Q: The target is an ester cyclase from Spelaeibacter cavernicola: MNTTKGRTMSASASAHNERGPAGTLVMRLYDEALNGSDYATVVDEVVGSDVIVHELDGDRHGRDAVASTMRTLHSAFTQMHFDVHDLIEADDKVVVRWRMVGTHTGEFARFAATGKEIEQRAIVIYAVRDGVVVAVWPMIDRLGMARQLQAAGR

The starting minibinder is: SRLRSALAFLFYFYSDPAAERLIRDARSGGGDDDEADTPESRAAREMLESMSPEELEELLRLVRRERR

Modelled complex:
């Protein structure tokens, strides 16, 4: 299909590699906060003060909703790393598909440390307005995580 | 331990009162309220159904001690 009318029809077919400002902003939560050490500073810069995190079982409000999740993850897992597999931007939304790995060395959700390597996968949608994240819709495989941590308790 | 791991599993998905109700229901032969017939609720019920009456009594004692 690359010879229909020279190169004009194929010029924009695969130009999805460039991130816009919203995608760049959201990637800081992964590159600098989750995969870094000073997540509180990054959350203060990236996330709006009135952010709503739309958890499946209820909404959480404010930057601490985001920061406390990151604090829990950093305290529970060592060698933790988030690999961003997809970042998709559309209007004011950014969709991130990621895979996280880590070693379960601290308490997580009342599970005592197991020492096991774990894997988590998720899709998260962010809304970005006025240069900050204003809403988050996480879809996380919570049962898959619980099964990994429970099996190690045996 | 198996019982503490089971308790952590329940608290991951359920409030403390809801987890207690699930344990009590399993001890008495199961409830039939399946408004939340989800993979999580099925996994929780299967786990509890695999436990002996003695294990369920101890789990109930632990959840009552862990309540806030």
């Amino acid at each position: 299909m690359n010879t229909t009318k020279g190169r004009t029809m194929s010029a924009s077919a695969s130009a999805h590699n460039e991130r816009g400002p919203a995608g760049t902003l959201v990637m800081r939560l992964y590159d600098e906060a989750l995969n870094g050490s000073d997540y509180a500073t990054v959350v203060d810069e990236v996330v709006g003060s009135d952010v709503i995190v739309h958890e499946l079982d209820g909404d959480r409000h404010g930057r601490d909703a985001v920061a406390s999740t990151m604090r829990t993850l950093h305290s529970a897992f060592t060698q933790m790393h988030f690999d961003v597999h997809d970042l998709i931007e559309a209007d004011d939304k950014v969709v991130v598909r990621w895979r996280m790995v880590g070693t379960h060395t601290g308490e997580f959700a009342r599970f005592a440390a197991t020492g096991k390597e774990i894997e988590q996968r998720a899709i998260v949608i962010y809304a970005v307005r006025d240069g900050v994240v204003v809403a988050v819709w996480p879809m996380i495989d919570r049962l898959g995580m619980a099964r990994q941590l429970q099996a190690a308790g045996r | 331990s198996r019982l503490r791991s089971a308790l952590a599993f329940l608290f991951y998905f359920y409030s403390d009162p809801a987890a207690e109700r699930l344990i009590r229901d399993a001890r008495s032969g199961g409830g039939d309220d399946d408004e939340a017939d989800t993979p999580e609720s099925r996994a929780a019920r299967e786990m509890l159904e695999s436990m002996s009456p003695e294990e369920l009594e101890e789990l109930l004692r632990l959840v009552r001690r862990e309540r806030r």

A: The structures and binding effects discussed here are all computed predictions, not measurements.

Q: Round 1 edits the binder with R2Q+F9L+F13Y. What happens?

A: Predicted affinity falls sharply, and the binder has no reliable placement on the target. In the starting design, its first helix lays Phe9 against the target's Leu143, Ala146 and Gln150, and Phe13 against Arg142, Leu143 and Ala146. Binder Arg2 only grazes target Arg154. Disturbing the two rings is a plausible cause, but the edits cannot be separated.

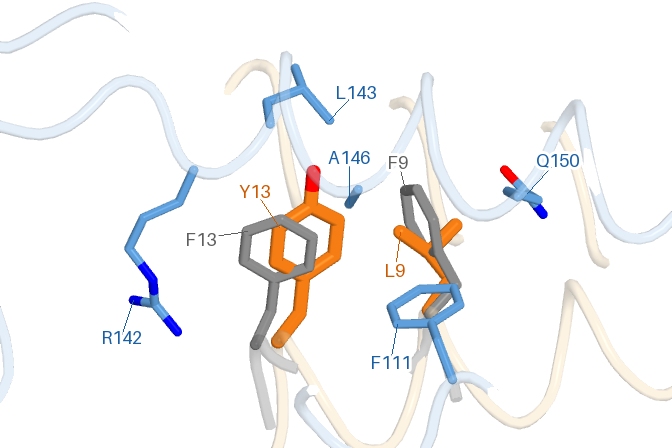
F9L and F13Y, overlaid on the earlier pose near target Arg142, Leu143, Ala146 and Gln150, with old side chains gray, new ones orange and target residues blue. These views use one predicted model apiece and draw its polar contacts as dashes; only those that persist from model to model count as bonds in the text.

Q: What about F9Y+F11V+F13L in round 2?

A: This is a far poorer predicted binder, with its position uncertain. Besides altering the same two rings, it replaces binder Phe11, which rests against target Arg110. Valine is shorter and less suited to a helix, though any of the edits could be responsible.

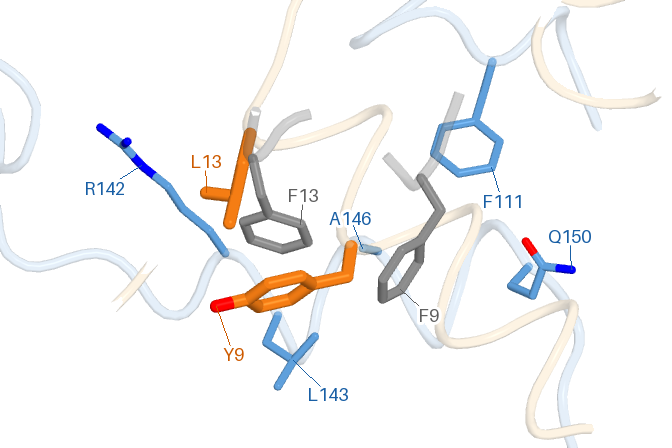
F9Y and F13L with target Phe111, Arg142, Leu143, Ala146 and Gln150.

Q: Round 3 brings R2I+A8L+R68E. How does it fare?

A: It is predicted to diminish binding greatly, leaving no dependable complex. Binder Ala8 sits against the target loop at Arg110 and Phe111, where leucine may be too bulky. Binder Arg2 and Arg68 make little or no contact, which points toward position 8 without proving it.

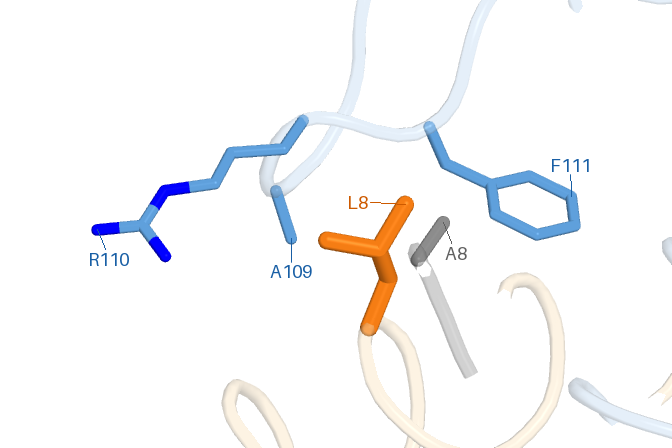
A8L beside target Ala109, Arg110 and Phe111.

Q: And round 4, A43Q+R68Y?

A: Predicted affinity drops steeply, and the docking becomes uncertain. Ala43, in the binder's third helix, only brushes target Leu143 and Arg147. A longer side chain might crowd that spot, but such light contacts explain little.

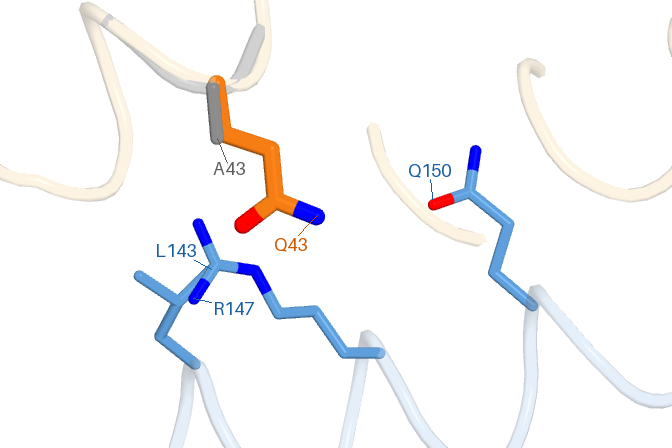
A43Q, overlaid on the earlier pose, near target Leu143, Arg147 and Gln150.

Q: What does F11I+D16N do in round 5?

A: It gives a much poorer predicted binder with no settled orientation. Both original binder residues engage target Arg110, Phe11 by packing and Asp16 through a salt bridge. Asparagine removes the negative charge and isoleucine the flat ring, so the hold on that arginine may weaken from both sides.

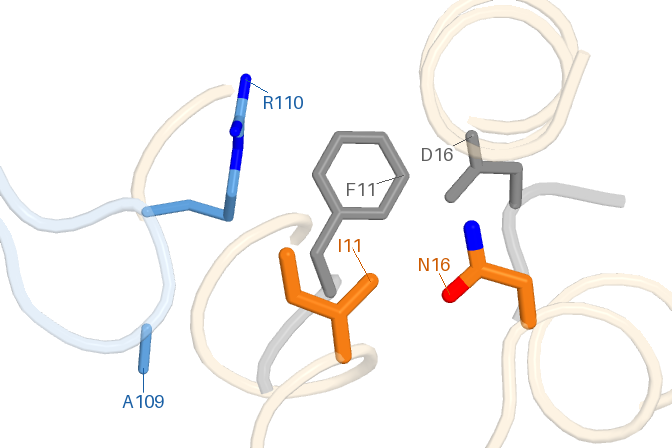
F11I and D16N with target Ala109 and Arg110.

Q: Round 6 pairs R2D+F13Y. What is the result?

A: Predicted affinity again falls a long way, with no trustworthy placement. Tyrosine adds a hydroxyl to the binder ring beside target Leu143 and Ala146, nonpolar side chains that offer it no hydrogen bond. The charge reversal at binder position 2 could also contribute.

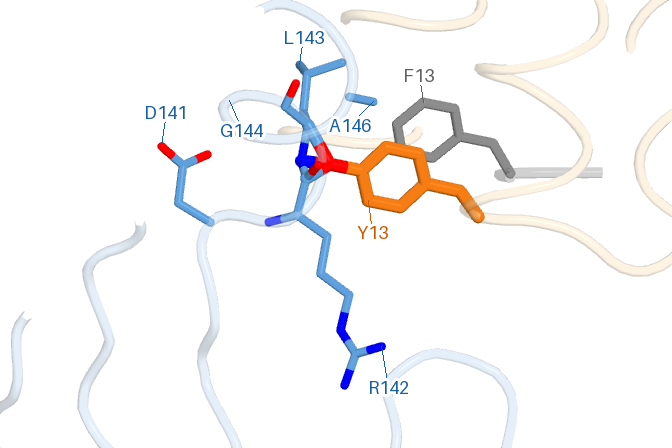
F13Y among target Asp141, Arg142, Leu143, Gly144 and Ala146.

Q: How about R2F+F13Y+E40S for round 7?

A: The combination is predicted to diminish binding severely, and the complex is unresolved. Binder Glu40 had only a faint contact with target Leu143. Every variant with binder Tyr13 has fared badly, but each also loses Arg2, so the two effects remain entangled.

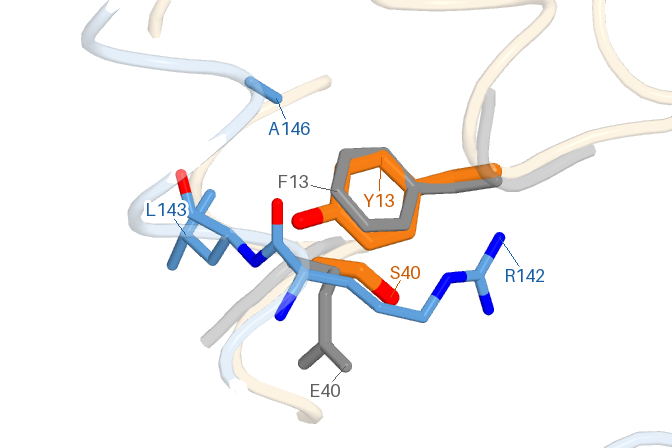
F13Y and E40S, overlaid on the earlier pose, near target Arg142, Leu143 and Ala146.

Q: Round 8 is S5L+A43W. What follows?

A: A far poorer predicted binder, whose position is in doubt. Binder Ser5 lies at the fringe of target Phe111, Leu149 and Gln150. Both edits enlarge small residues, and tryptophan at 43, like glutamine earlier, may lack room beside target Leu143 and Arg147.

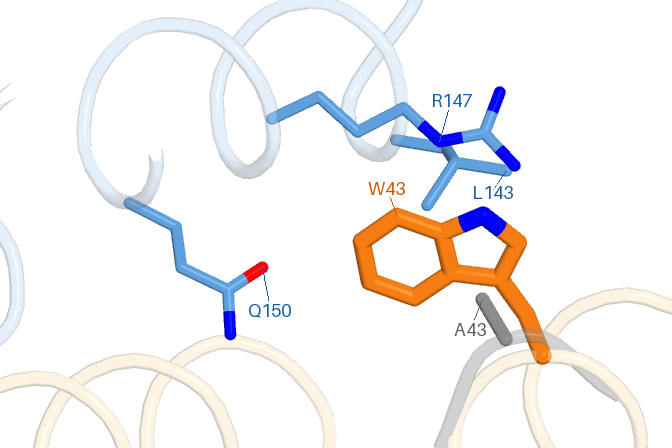
A43W, overlaid on the earlier pose, with target Leu143, Arg147 and Gln150.

Q: What comes of F9R+Y12V+P39N in round 9?

A: Predicted affinity plunges, and no convincing complex forms. Binder Tyr12 bridges the target's loop, at Phe108, Ala109 and Phe111, and its helix, at Arg142 and Ala146, with a backbone hydrogen bond to Arg142. Valine probably cannot span that gap. Binder Arg9 also brings charge to a largely nonpolar patch, while Pro39 merely skimmed target Leu143.

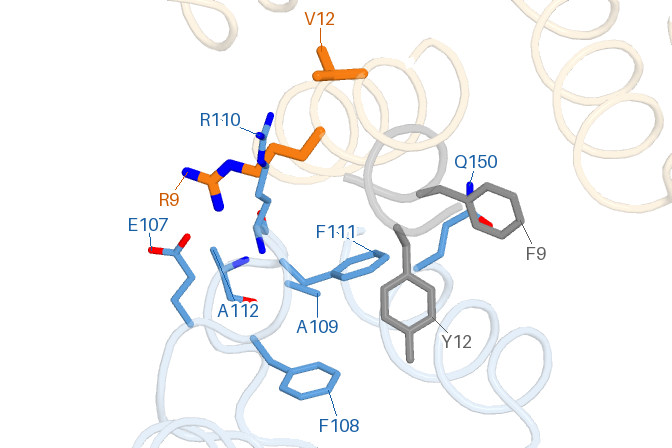
Y12V and F9R, overlaid on the earlier pose, with target residues Glu107 through Ala112 and Gln150.

Q: And R2K+F9E+R68H in round 10?

A: These edits are predicted to diminish binding heavily, leaving the arrangement unclear. Those near the binder's ends touch little of the interface. The likelier cause is glutamate replacing Phe9, since burying a charge against target Leu143 and Ala146 would be costly.

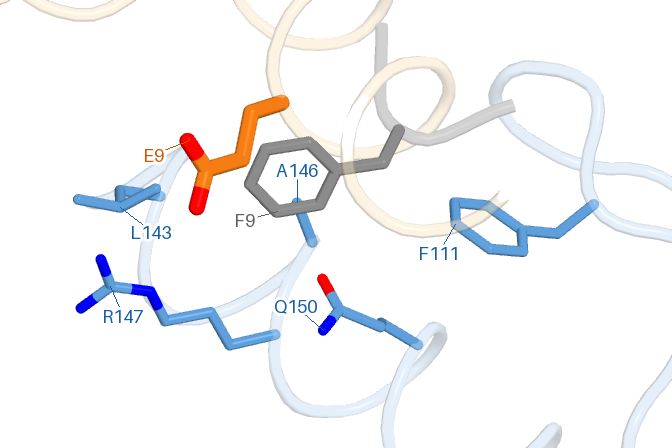
F9E near target Phe111, Leu143, Ala146, Arg147 and Gln150.

Q: Where does round 11, F9V+D16T, land?

A: It is a much poorer predicted binder, also without a reliable placement. Valine keeps binder position 9 nonpolar but offers less surface, and threonine cannot keep Asp16's salt bridge to target Arg110. The starting sequence remains the best design so far.

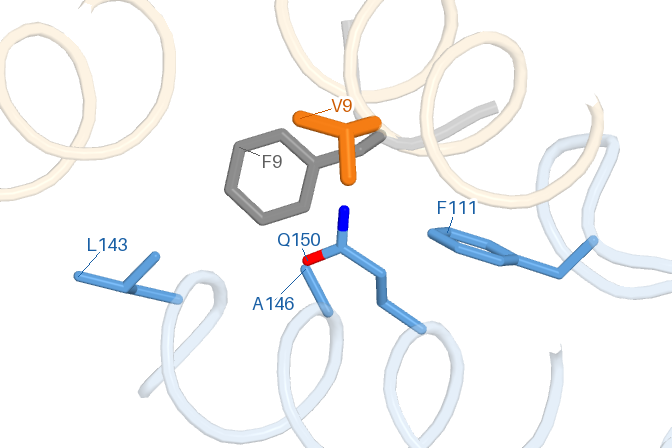
F9V, overlaid on the earlier pose, with target Phe111, Leu143, Ala146 and Gln150.

Q: Round 12 makes the single edit F13L. What happens?

A: Predicted affinity rises, and this becomes the best design so far. Binder Leu13 keeps the ring's contacts with target Arg142, Leu143 and Ala146. Binder Tyr12 now also reaches target Met145, and Glu40 settles against target Leu143, suggesting that the smaller side chain allows a snugger fit. Round 2's loss therefore probably involved its other edits.

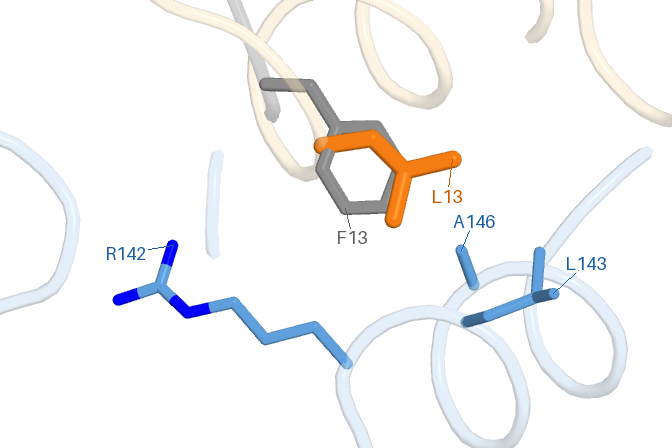
F13L with target Arg142, Leu143 and Ala146.

Q: What does S5R add in round 13?

A: Predicted affinity is essentially unchanged, so the edit is not kept. In the current design, binder Ser5 hydrogen-bonds to the backbone of target Ala151. Arginine bonds to the backbone of target Gln150 instead and lies along Gln150 and Ala152, apparently an even trade.

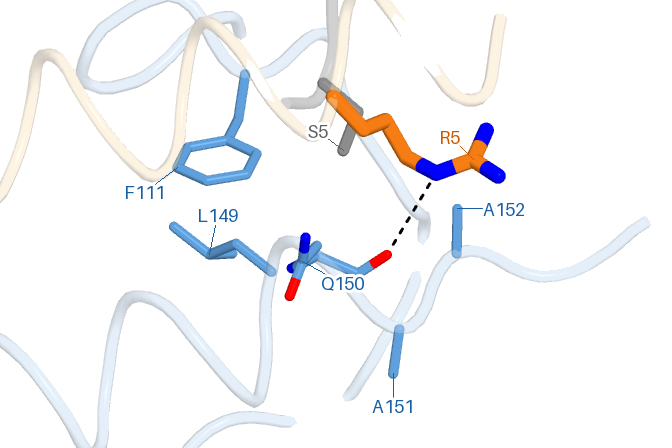
S5R near target Phe111, Leu149, Gln150, Ala151 and Ala152.

Q: How does F11M+Y14F+R68Q do in round 14?

A: It is a better predicted binder, and all three edits carry forward. Binder Met11 lies against target Arg110 as the ring did, and its flexible, unbranched chain may fit there more easily than valine or isoleucine. The salt bridge to Arg110 passes from binder Asp16 to Glu66, in the fourth helix. Binder positions 14 and 68 make no lasting contact before or after, and no single edit can take the credit.

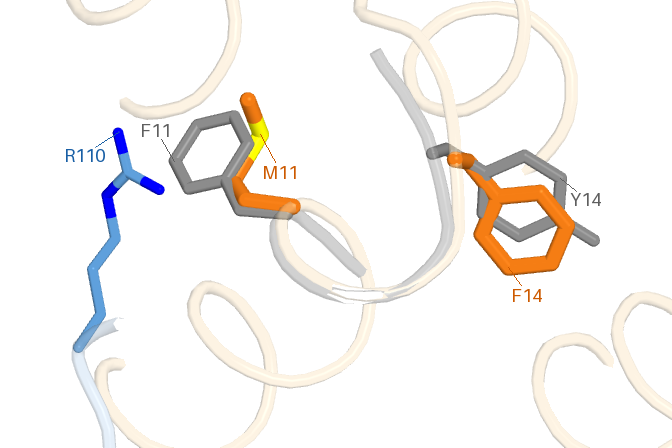
F11M and Y14F with target Arg110.

Q: Round 15 introduces L7F+P17E. What is the effect?

A: The pair is predicted to boost binding and joins the best design so far. Binder Leu7 had no stable contact, whereas Phe7 reaches target Arg110, and aromatic rings pair well with arginine's flat, charged end. Binder position 17 stays off the target, though replacing proline could affect the second helix. Either edit may contribute.

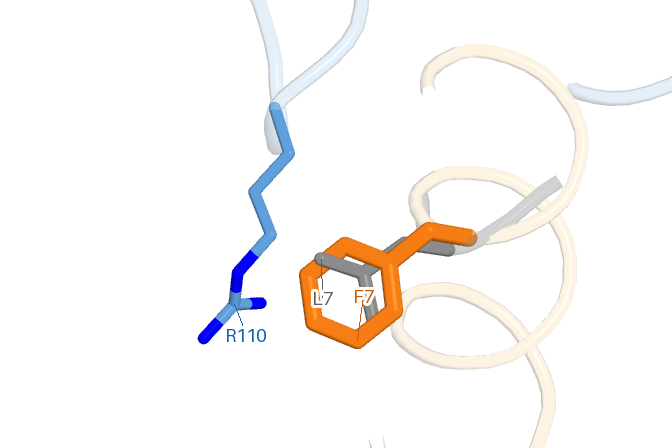
L7F beside target Arg110.

Q: What about S5R+D34G in round 16?

A: Predicted affinity holds about level, and neither edit is retained. Binder Ser5 now only skirts target Phe111 and Gln150, while Arg5 repeats its earlier contacts with Gln150 and Ala152. Binder Phe9 gains target Arg147, but Tyr12 loses target Phe111, perhaps offsetting the gains. Binder loop position 34 stays out of contact.

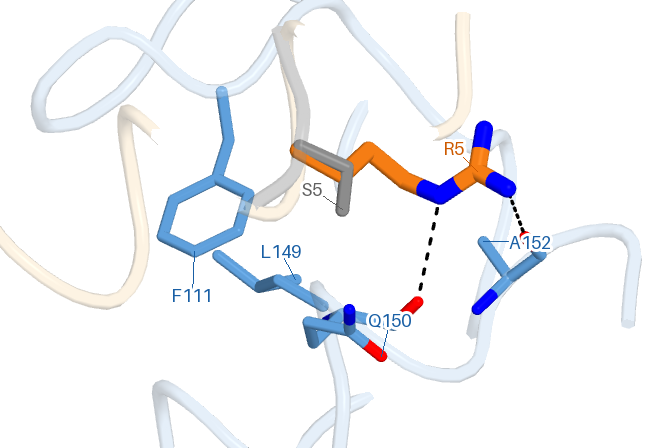
S5R with target Phe111, Leu149, Gln150 and Ala152.

Q: And round 17, A8I+F9K?

A: Predicted affinity falls drastically, and the placement becomes unreliable. Isoleucine adds bulk where binder Ala8 meets target Arg110 and Phe111, and lysine replaces the ring covering target Ala146 and Gln150. Both echo earlier losses, though neither is isolated.

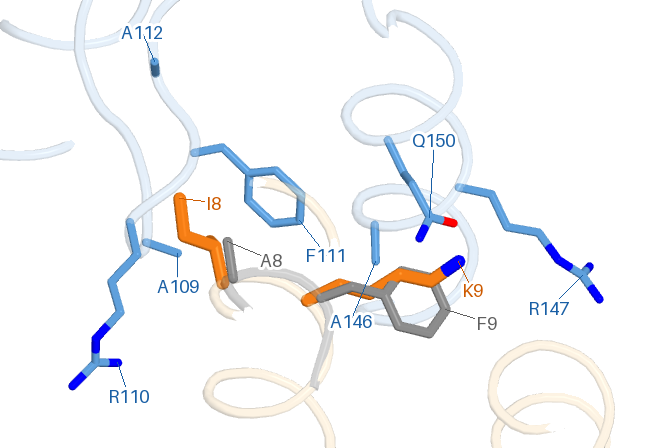
F9K and A8I, overlaid on the earlier pose, near target Arg110, Phe111, Ala146 and Gln150.

Q: Round 18 has A18D+E35V. What does that give?

A: A comparable predicted binder, so the best design so far stands. Neither position, in the binder's second helix and a loop, holds a contact before or after. Binder Phe9 picks up target Arg147, with no evident benefit.

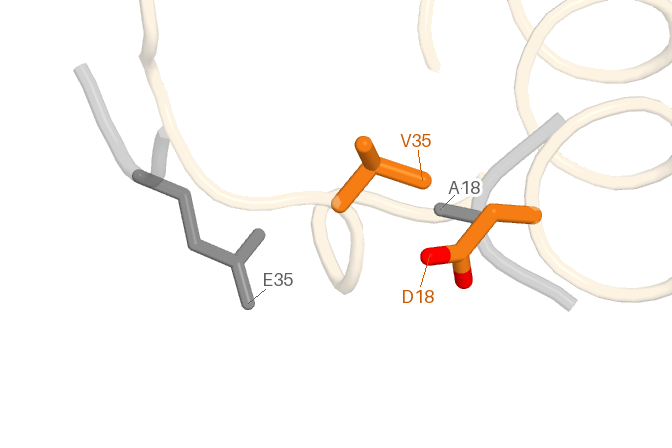
A18D and E35V, with no target residue close enough to be drawn.

Q: How does F7Q+M47H turn out in round 19?

A: It is predicted to diminish binding greatly and is dropped. Binder Gln7 scarcely reaches target Arg110, where Phe7 sat firmly. In the third helix, binder His47 keeps Met47's contact with target Gln150 and adds a hydrogen bond. Losing the ring seems the likelier cause, although histidine may carry its own cost.

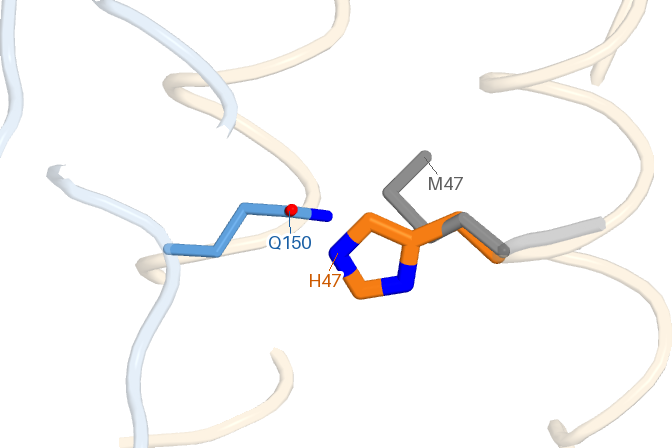
M47H beside target Gln150.

Q: Which design is best overall?

A: The one from round 15, a far better predicted binder than the start, with a confidently modelled interface. It carries L7F+F11M+F13L+Y14F+P17E+R68Q.

Its sequence is: SRLRSAFAFLMYLFSDEAAERLIRDARSGGGDDDEADTPESRAAREMLESMSPEELEELLRLVRRERQ

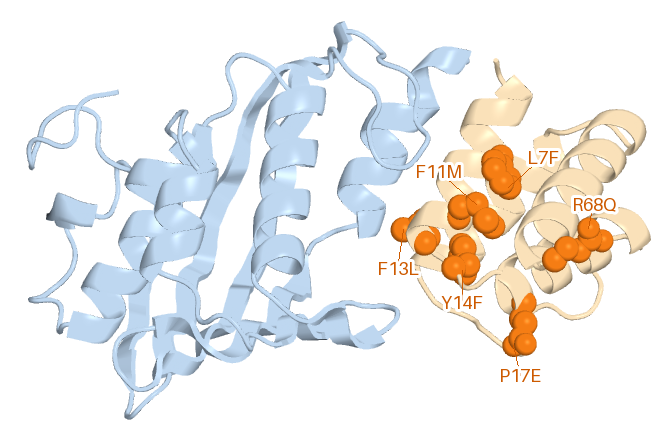
The whole final complex, with the target pale blue, the binder pale orange and side chains that differ from the start as orange spheres.

Q: What does this target want from a binder?

A: The predictions favor a largely nonpolar first helix spanning the target's loop around Arg110 and its helix from Arg142 to Gln150. Binder Tyr12 links the two, with its large ring and its backbone hydrogen bond to Arg142. Against the target helix, they favor phenylalanine at binder position 9 and leucine at 13, the only gain traced to a single edit. Binder Glu40 and Met47 add support at target Leu143 and Gln150.

Around target Arg110, they favor an aromatic ring at binder position 7, a small alanine at 8, methionine at 11 and an acidic partner, here Glu66. Binder Arg4 also hydrogen-bonds to Arg110's backbone and forms a salt bridge with target Glu107.

The predictions argue against extra bulk at binder positions 8 and 43, replacing Phe9 or Tyr12, valine or isoleucine at 11, tyrosine at 13 and glutamine at 7. Those warnings all come from combined edits, so each is tentative. Extra contacts at the edge, such as those of binder Arg5, bring no clear predicted gain.